The target is the N-terminal of MaoC-like dehydratase domain-containing protein from Pseudomonadota.

Target sequence: MAQDHVRIAEDAKGKRATYDEIEVGQTLGSMEWMVTEDMINQQCEMDMDYHLWFSVDSPWGRRIAPPQISYRPPRWLFSRAYNVRGLFYKWELENVRPIMPGVTLKVTGSIADKYVKNDREFVVYQAEAVDPEGNVIFRTRRTHVLDFVERTAPRAGKGIDSGIKPEKI

Starting minibinder sequence: EIIIKIRALSENPDITFRFKFEMDDNGNYTVELTITNEDGKEYTLTKEELQNEESIEEAKKALGDESLEVAVVVVDVDN

Folding the sequences together gives this model.
């Protein structure tokens, strides 16, 4: 029961989810995702990386996508479930096979963890993408810091004093 | 906003890549790119090593893959 339904943030009607509402182990469900030629073109332009394997052709007989494009479906699955504002903090990406244009992937996600560090709230979501034959294309874990900590005074200069951590670690 | 650009390419279809990015409390970050070949050998390049041609050449030798092209660029536009 607890982890087998897909949470949809639209039920909250613009209300931001809080750290306490995030449930570790919650499935984010699945989505089908297909990278198109235009998506690769846009990614290459944004990155200013026009390597021939992204732009024209590769040893796989067609162009392939830059691997950072894979951030999109896990982030979408997360946003579908939780209306949160968060800042990107950590990313672990395993790129098992190249992402080919025109191949529909099934991306399945879940909430992997949440924690508090230095008075900031963090959420970890993860996902795995498989092709129609069941081959893993990529696996990923992404961590965002949630911007829900109330601030009553400006923070000290750049970062924490050398060797001194915030009182509550 | 953190923008990450990755070039992780090999003519060997059995090569896999693992990328890791993490911020610290001072606004600095770490990057690691780990390459695994078909024999299961791993080689990890840090942020500094990814900018060093000698380090990349050592990775090519260790993995037996002269076709490796790797780069990671991180841009922080409004930290």
């Amino acid at each position: 029961m607890a982890q087998d339904h897909v949470r949809i943030a639209e039920d909250a009607k613009g209300k931001r989810a809080t750290y306490d509402e995030i449930e570790v182990g919650q499935t984010l469900g699945s989505m089908e995702w297909m990278v198109t030629e235009d998506m690769i073109n846009q990614q290459c332009e944004m990155d200013m990386d026009y390597h021939l394997w992204f732009s024209v052709d590769s040893p796989w007989g067609r162009r392939i996508a830059p691997p950072q494009i894979s951030y999109r479906p896990p982030r979408w699955l997360f946003s579908r479930a939780y209306n949160v504002r968060g800042l990107f903090y950590k990313w672990e990406l395993e790129n098992v096979r190249p992402i080919m244009p025109g191949v529909t992937l099934k991306v399945t996600g879940s909430i992997a963890d949440k924690y508090v560090k230095n008075d900031r709230e963090f959420v970890v979501y993860q996902a795995e993408a498989v092709d129609p034959e069941g081959n893993v294309i990529f696996r990923t874990r992404r961590t965002h810091v949630l911007d829900f900590v109330e601030r009553t005074a400006p923070r000290a200069g750049k970062g924490i004093d050398s060797g001194i951590k915030p009182e509550k670690i | 906003e953190i923008i990450i650009k990755i070039r992780a390419l090999s003519e060997n279809p059995d090569i896999t890549f693992r990328f890791k990015f993490e911020m610290d409390d001072n606004g600095n970050y770490t990057v690691e790119l780990t390459i695994t070949n078909e024999d299961g050998k791993e080689y990890t390049l840090t942020k500094e090593e990814l900018q060093n041609e000698e380090s990349i050449e050592e990775a090519k030798k260790a993995l037996g893959d002269e076709s490796l092209e790797v780069a990671v660029v991180v841009v922080d536009v409004d930290n």

All structures and binding effects described here are inferred by computation, not observed in experiments.

The binder's I6, in its first strand, rests against target P67 and Q68 and hydrogen-bonds to Q68 through its backbone. Is the binder worse after I6P than the starting design, which serves as the reference? Yes, it is predicted to bind far worse. P6 has no stable contact with the target, and the binder shifts. Proline lacks a backbone NH and fits poorly in strands, which probably disrupts both the hydrogen bond and the packing.

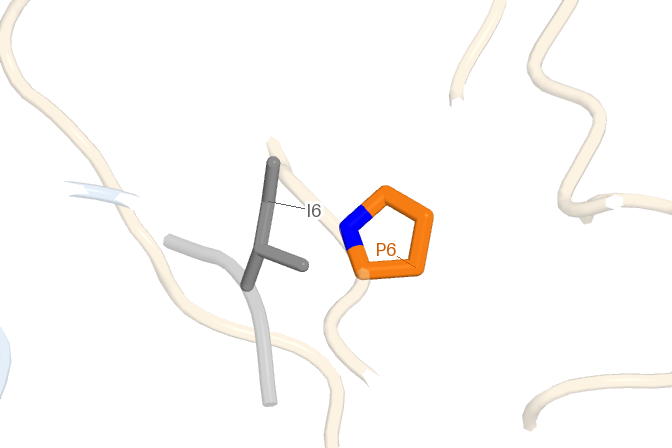
I6P, with the old binder overlaid on the new pose, the old side chain gray and the new one orange; target residues, blue in close-ups, are too distant to appear here. The close-ups each come from a single predicted structure, whose polar contacts are dashed; the discussion ignores those that don't recur across predictions.

Farther along that strand, L9 nestles against target H51, W53 and F54. Does the L9I mutant outperform the reference at binding? No, it is predicted to underperform by a wide margin. I9 touches the same residues, but the binder sits differently. The contacts alone don't explain the loss; perhaps branching next to the backbone fits this aromatic patch poorly.

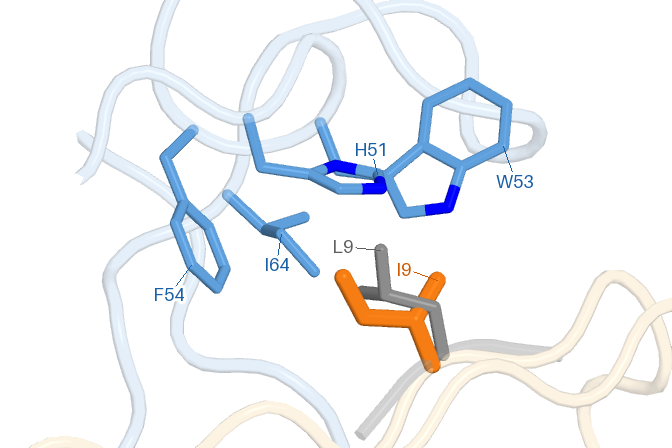
L9I among target H51, W53, F54 and I64.

In the binder's second strand, F19 lies against target W91 and L93 and pairs its backbone with that of L93. Does F19Y affect how the binder binds? It seems to: predicted binding weakens. Y19 holds on to L93 but leaves W91. As the binder moves, its I2 and I4 lose their target contacts, although its R7 and F21 gain some. The added hydroxyl may be hard to accommodate on this hydrophobic surface.

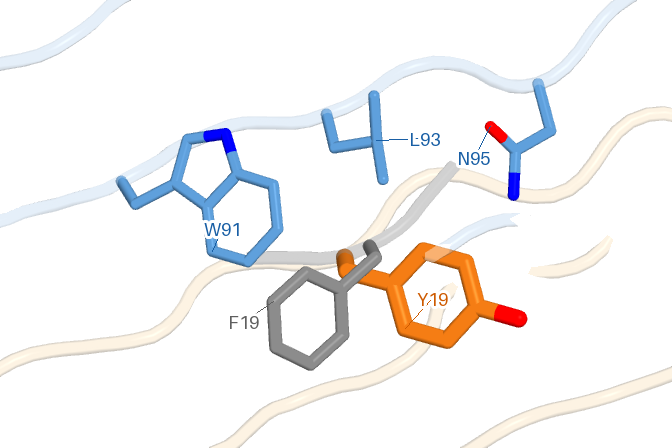
F19Y beside target W91, L93 and N95.

The neighboring binder residue, R18, leans on target E94. What is the expected affinity change for R18K? None to speak of, so the reference stays. K18 also lies against E94, suggesting that either long, positively charged side chain can serve beside this glutamate.

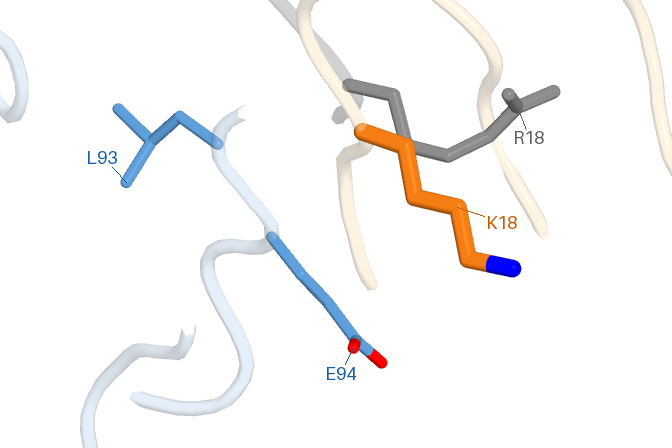
R18K with target L93 and E94.

The binder's F17 makes steady contact only through a backbone-to-backbone hydrogen bond with target N95. Does F17D make a worse binder than the reference? Yes, modelled binding is much worse. D17 keeps that bond and adds packing and further hydrogen bonding with N95, but the binder moves: its I2 leaves target F88, and its I6 loses target P67 and the hydrogen bond to Q68. Replacing a large ring with a small charged group may cost more across the interface than it gains locally.

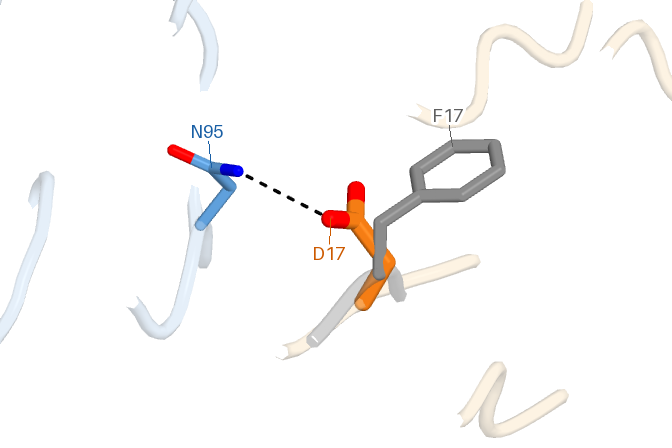
F17D next to target N95.

F17V puts a small hydrophobic residue at the same position, where the binder's backbone pairs with target N95. Does this mutant outperform the reference? No, it falls far short in the prediction. The backbone bond survives, while the binder repositions and its T16 picks up target E94. Since valine is uncharged, aspartate's charge is unlikely to be the whole problem at this position.

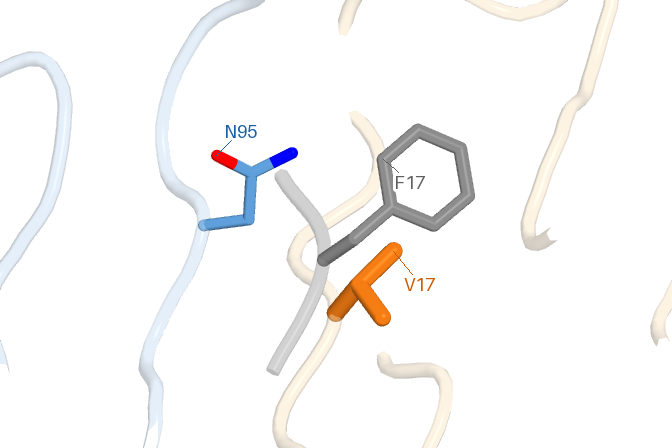
F17V alongside target N95.

Does F17I, with a somewhat larger branched side chain replacing the phenylalanine opposite target N95, affect binding? It seems to: computed binding weakens sharply. I17 preserves the backbone bond, and the binder's T16 again gains target E94, this time without a notable change of pose. These contacts do not account for the drop.

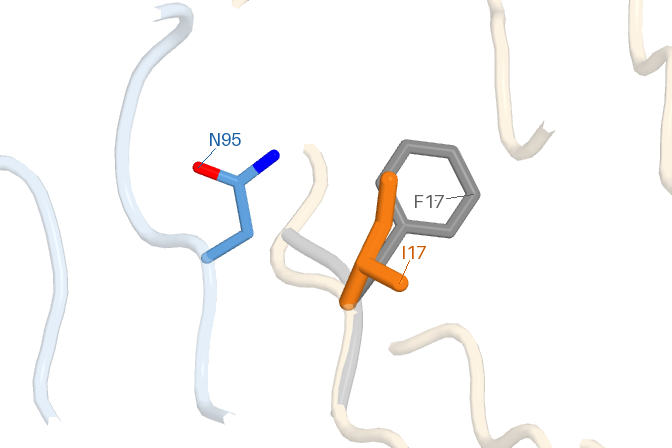
F17I and target N95.

F17L changes the same backbone partner of target N95 to leucine, which branches at the same carbon as phenylalanine. What affinity change is expected? A large decrease. L17 retains the bond and presses against N95, but the binder shifts and its I6 comes away from target P67. Taken together, the mutations here suggest that the ring matters, perhaps by supporting the binder's own fold.

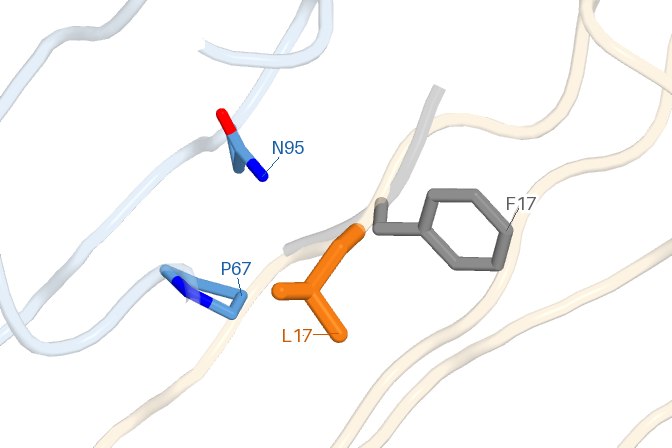
F17L near target P67 and N95.

N26 sits in a binder loop and has no lasting contact with the target. Is the binder worse than the reference after N26F? No, it is predicted to bind about the same, and the mutation is not kept. F26 finds no steady partner either, so the added hydrophobic surface probably goes unused.

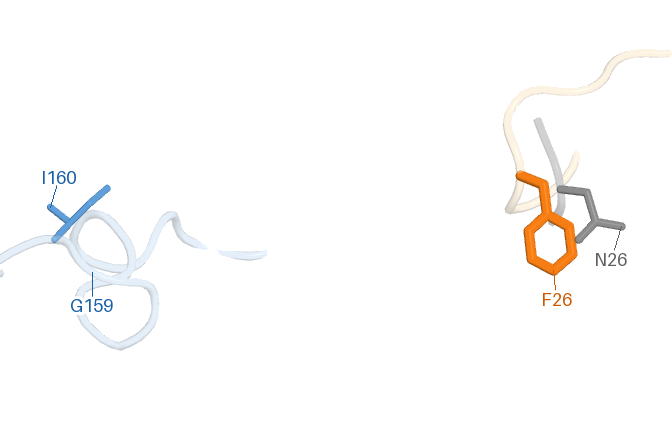
N26F with target G159 and I160.

In the loop after the binder's first strand, E11 touches target W53. Does the E11R mutant outperform the reference? Yes, it is predicted to bind better, and it becomes the new reference. R11 stays against W53 and also reaches target P59. Arginine's length probably provides that reach, and its flat, positive tip generally suits a tryptophan ring better than a carboxylate does.

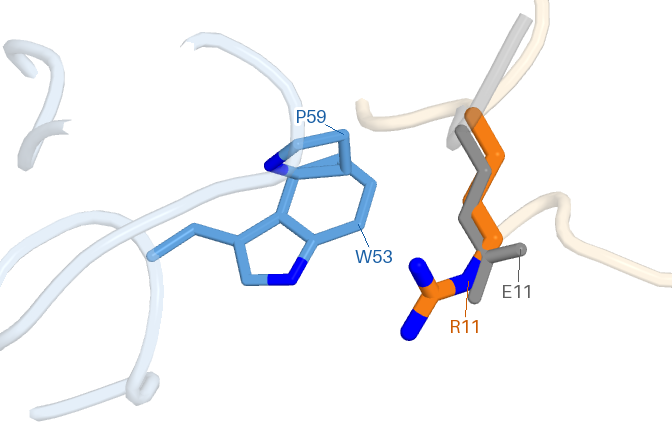
E11R beside target W53 and P59.

With R11 carried forward, does L9Y, replacing the binder's leucine against target H51, W53 and F54, affect binding? It seems to: predicted binding weakens greatly. Y9 keeps W53 and F54, trades H51 for target W60, I64 and P67, and hydrogen-bonds to the backbone of target A65. Meanwhile the binder is displaced, its R11 leaving target W53 and its F21 leaving target Y89. As with isoleucine, the likely issue is shape: a side chain can find new partners while seating the whole binder less well.

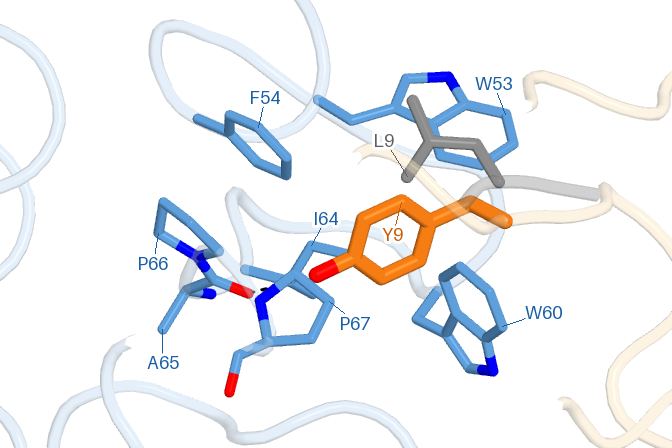
L9Y among target W53, F54, W60, I64, A65, P66 and P67.

The binder's K5, in the first strand, lies along target D47 and hydrogen-bonds to its backbone. What is the expected affinity change for K5L? Essentially none, and the reference keeps its lysine. The pose adjusts, and L5 touches target D47 and D49 without the hydrogen bond. Either that bond contributes little or the new packing makes up for it.

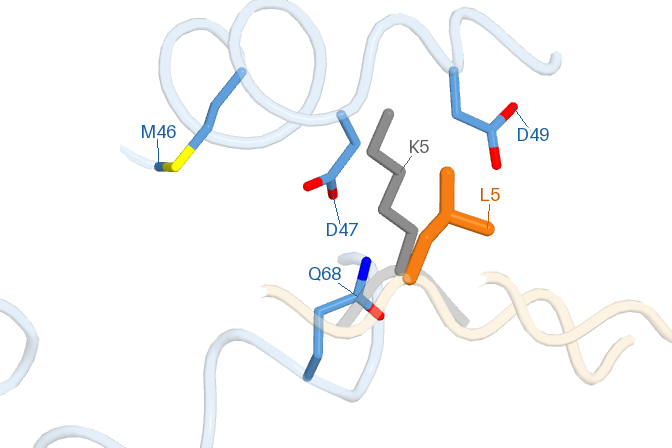
K5L with target M46, D47, D49 and Q68.

In the binder's second strand, F21 sits against target F88 and Y89 and pairs its backbone with target W91. Is the F21E mutant a worse binder than the reference? Yes, it is computed to bind far worse. E21 maintains the backbone bond and touches W91, but gives up F88 and Y89. In the altered pose, the binder's I2 and I4 also lose their aromatic partners. A charge probably breaks up this hydrophobic cluster, and a new salt bridge from binder D25 to target K117 does not appear to compensate.

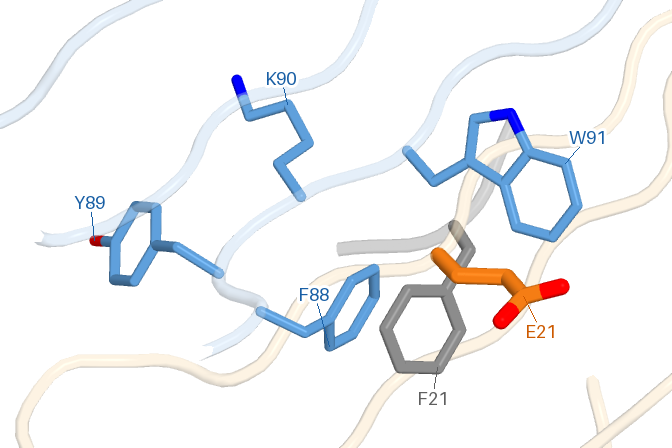
F21E beside target F88, Y89, K90 and W91.

From the binder's fifth strand, E69 both rests on target H51 and hydrogen-bonds to it. Does E69D outperform the reference at binding? No, it is predicted to underperform. D69 still makes the hydrogen bond but loses the packing. With the charge unchanged, the likely cause is aspartate's shorter reach.

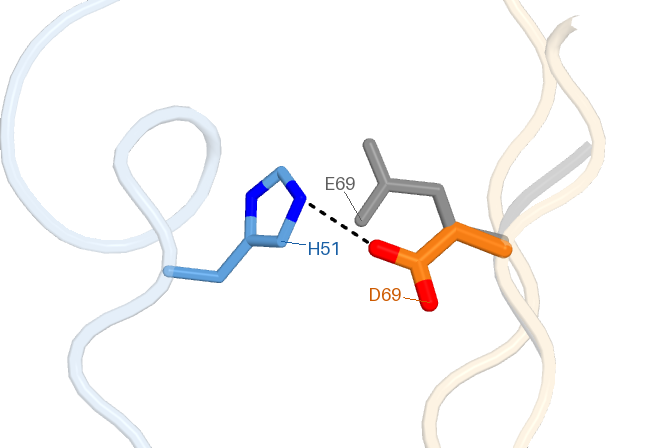
E69D next to target H51.

Does I6H affect binding, given that the binder's I6 contacts target P67 and Q68 and bonds to Q68 through its backbone? It seems to: modelled binding becomes much weaker. H6 touches both residues, yet the backbone hydrogen bond disappears, as it does with proline. Isoleucine, which is nonpolar and favors strands, may hold the backbone in the position that bond requires.

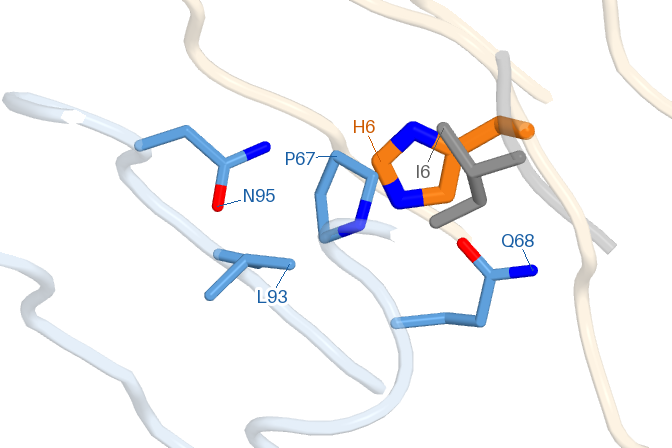
I6H among target P67, Q68, L93 and N95.

A8, in the binder's first strand, makes no consistent contact with the target. What affinity change is expected for A8M? An increase, and this mutant becomes the reference. M8 extends to target P67 and N95, and as the binder resettles, its R7 gains target F54. The flexible, nonpolar methionine probably fills space that alanine leaves empty.

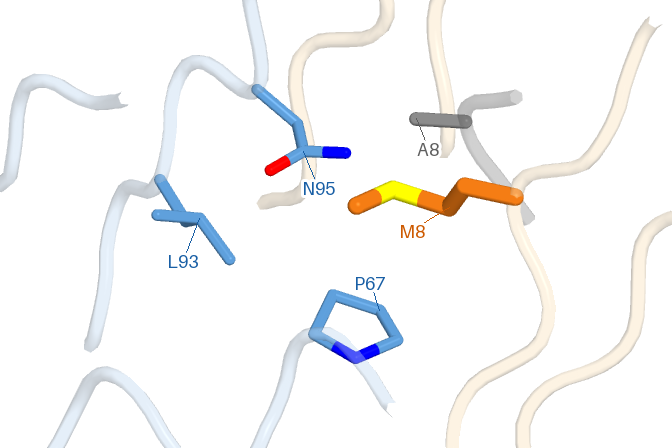
A8M with target P67, L93 and N95.

The best design overall is E11R+A8M. It is predicted to bind far better than the starting design, and its interface is modelled with confidence.

Final sequence: EIIIKIRMLSRNPDITFRFKFEMDDNGNYTVELTITNEDGKEYTLTKEELQNEESIEEAKKALGDESLEVAVVVVDVDN

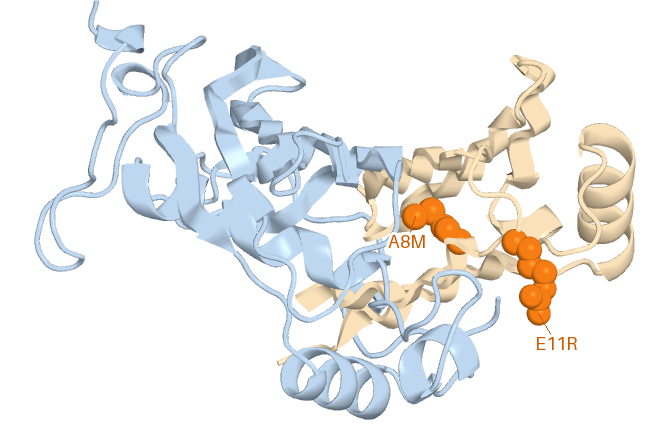
The whole final complex, with the target pale blue, the binder pale orange and the side chains from E11R+A8M as orange spheres.

Against this target, the predictions favor a binder whose second strand pairs with a target strand, joining the backbones of binder positions 17, 19, 21 and 23 to target N95, L93, W91 and Y89, respectively. That pairing is not enough by itself, since several mutants preserve their backbone bond and still lose predicted affinity. Phenylalanine is preferred over every alternative tried at binder positions 17, 19 and 21. The binder's F19 and F21, together with its I2 and I4, cover the hydrophobic surface of target F88, W91 and L93, while the role of the F17 ring remains uncertain.

Along the binder's first strand and the following loop, the predictions favor isoleucine at 6 against target P67 and Q68, a long nonpolar methionine at 8 against target P67 and N95, leucine at 9 against target H51, W53 and F54, and arginine at 11 against target W53 and P59. Binder position 69 does better with glutamate than with aspartate beside target H51. The final model also has salt bridges from binder R7, E22 and D25 to target D49, K90 and R120, respectively, though no mutant tests them directly. Binder positions 5, 18 and 26 tolerate the mutations tried, without gain.

The predictions argue against proline or histidine at binder position 6, isoleucine or tyrosine at 9, loss of the ring at 17, a hydroxyl at 19 and a negative charge at 21. They favor leaving the existing hydrophobic residues intact and lengthening side chains at 8 and 11 to reach nearby target surface.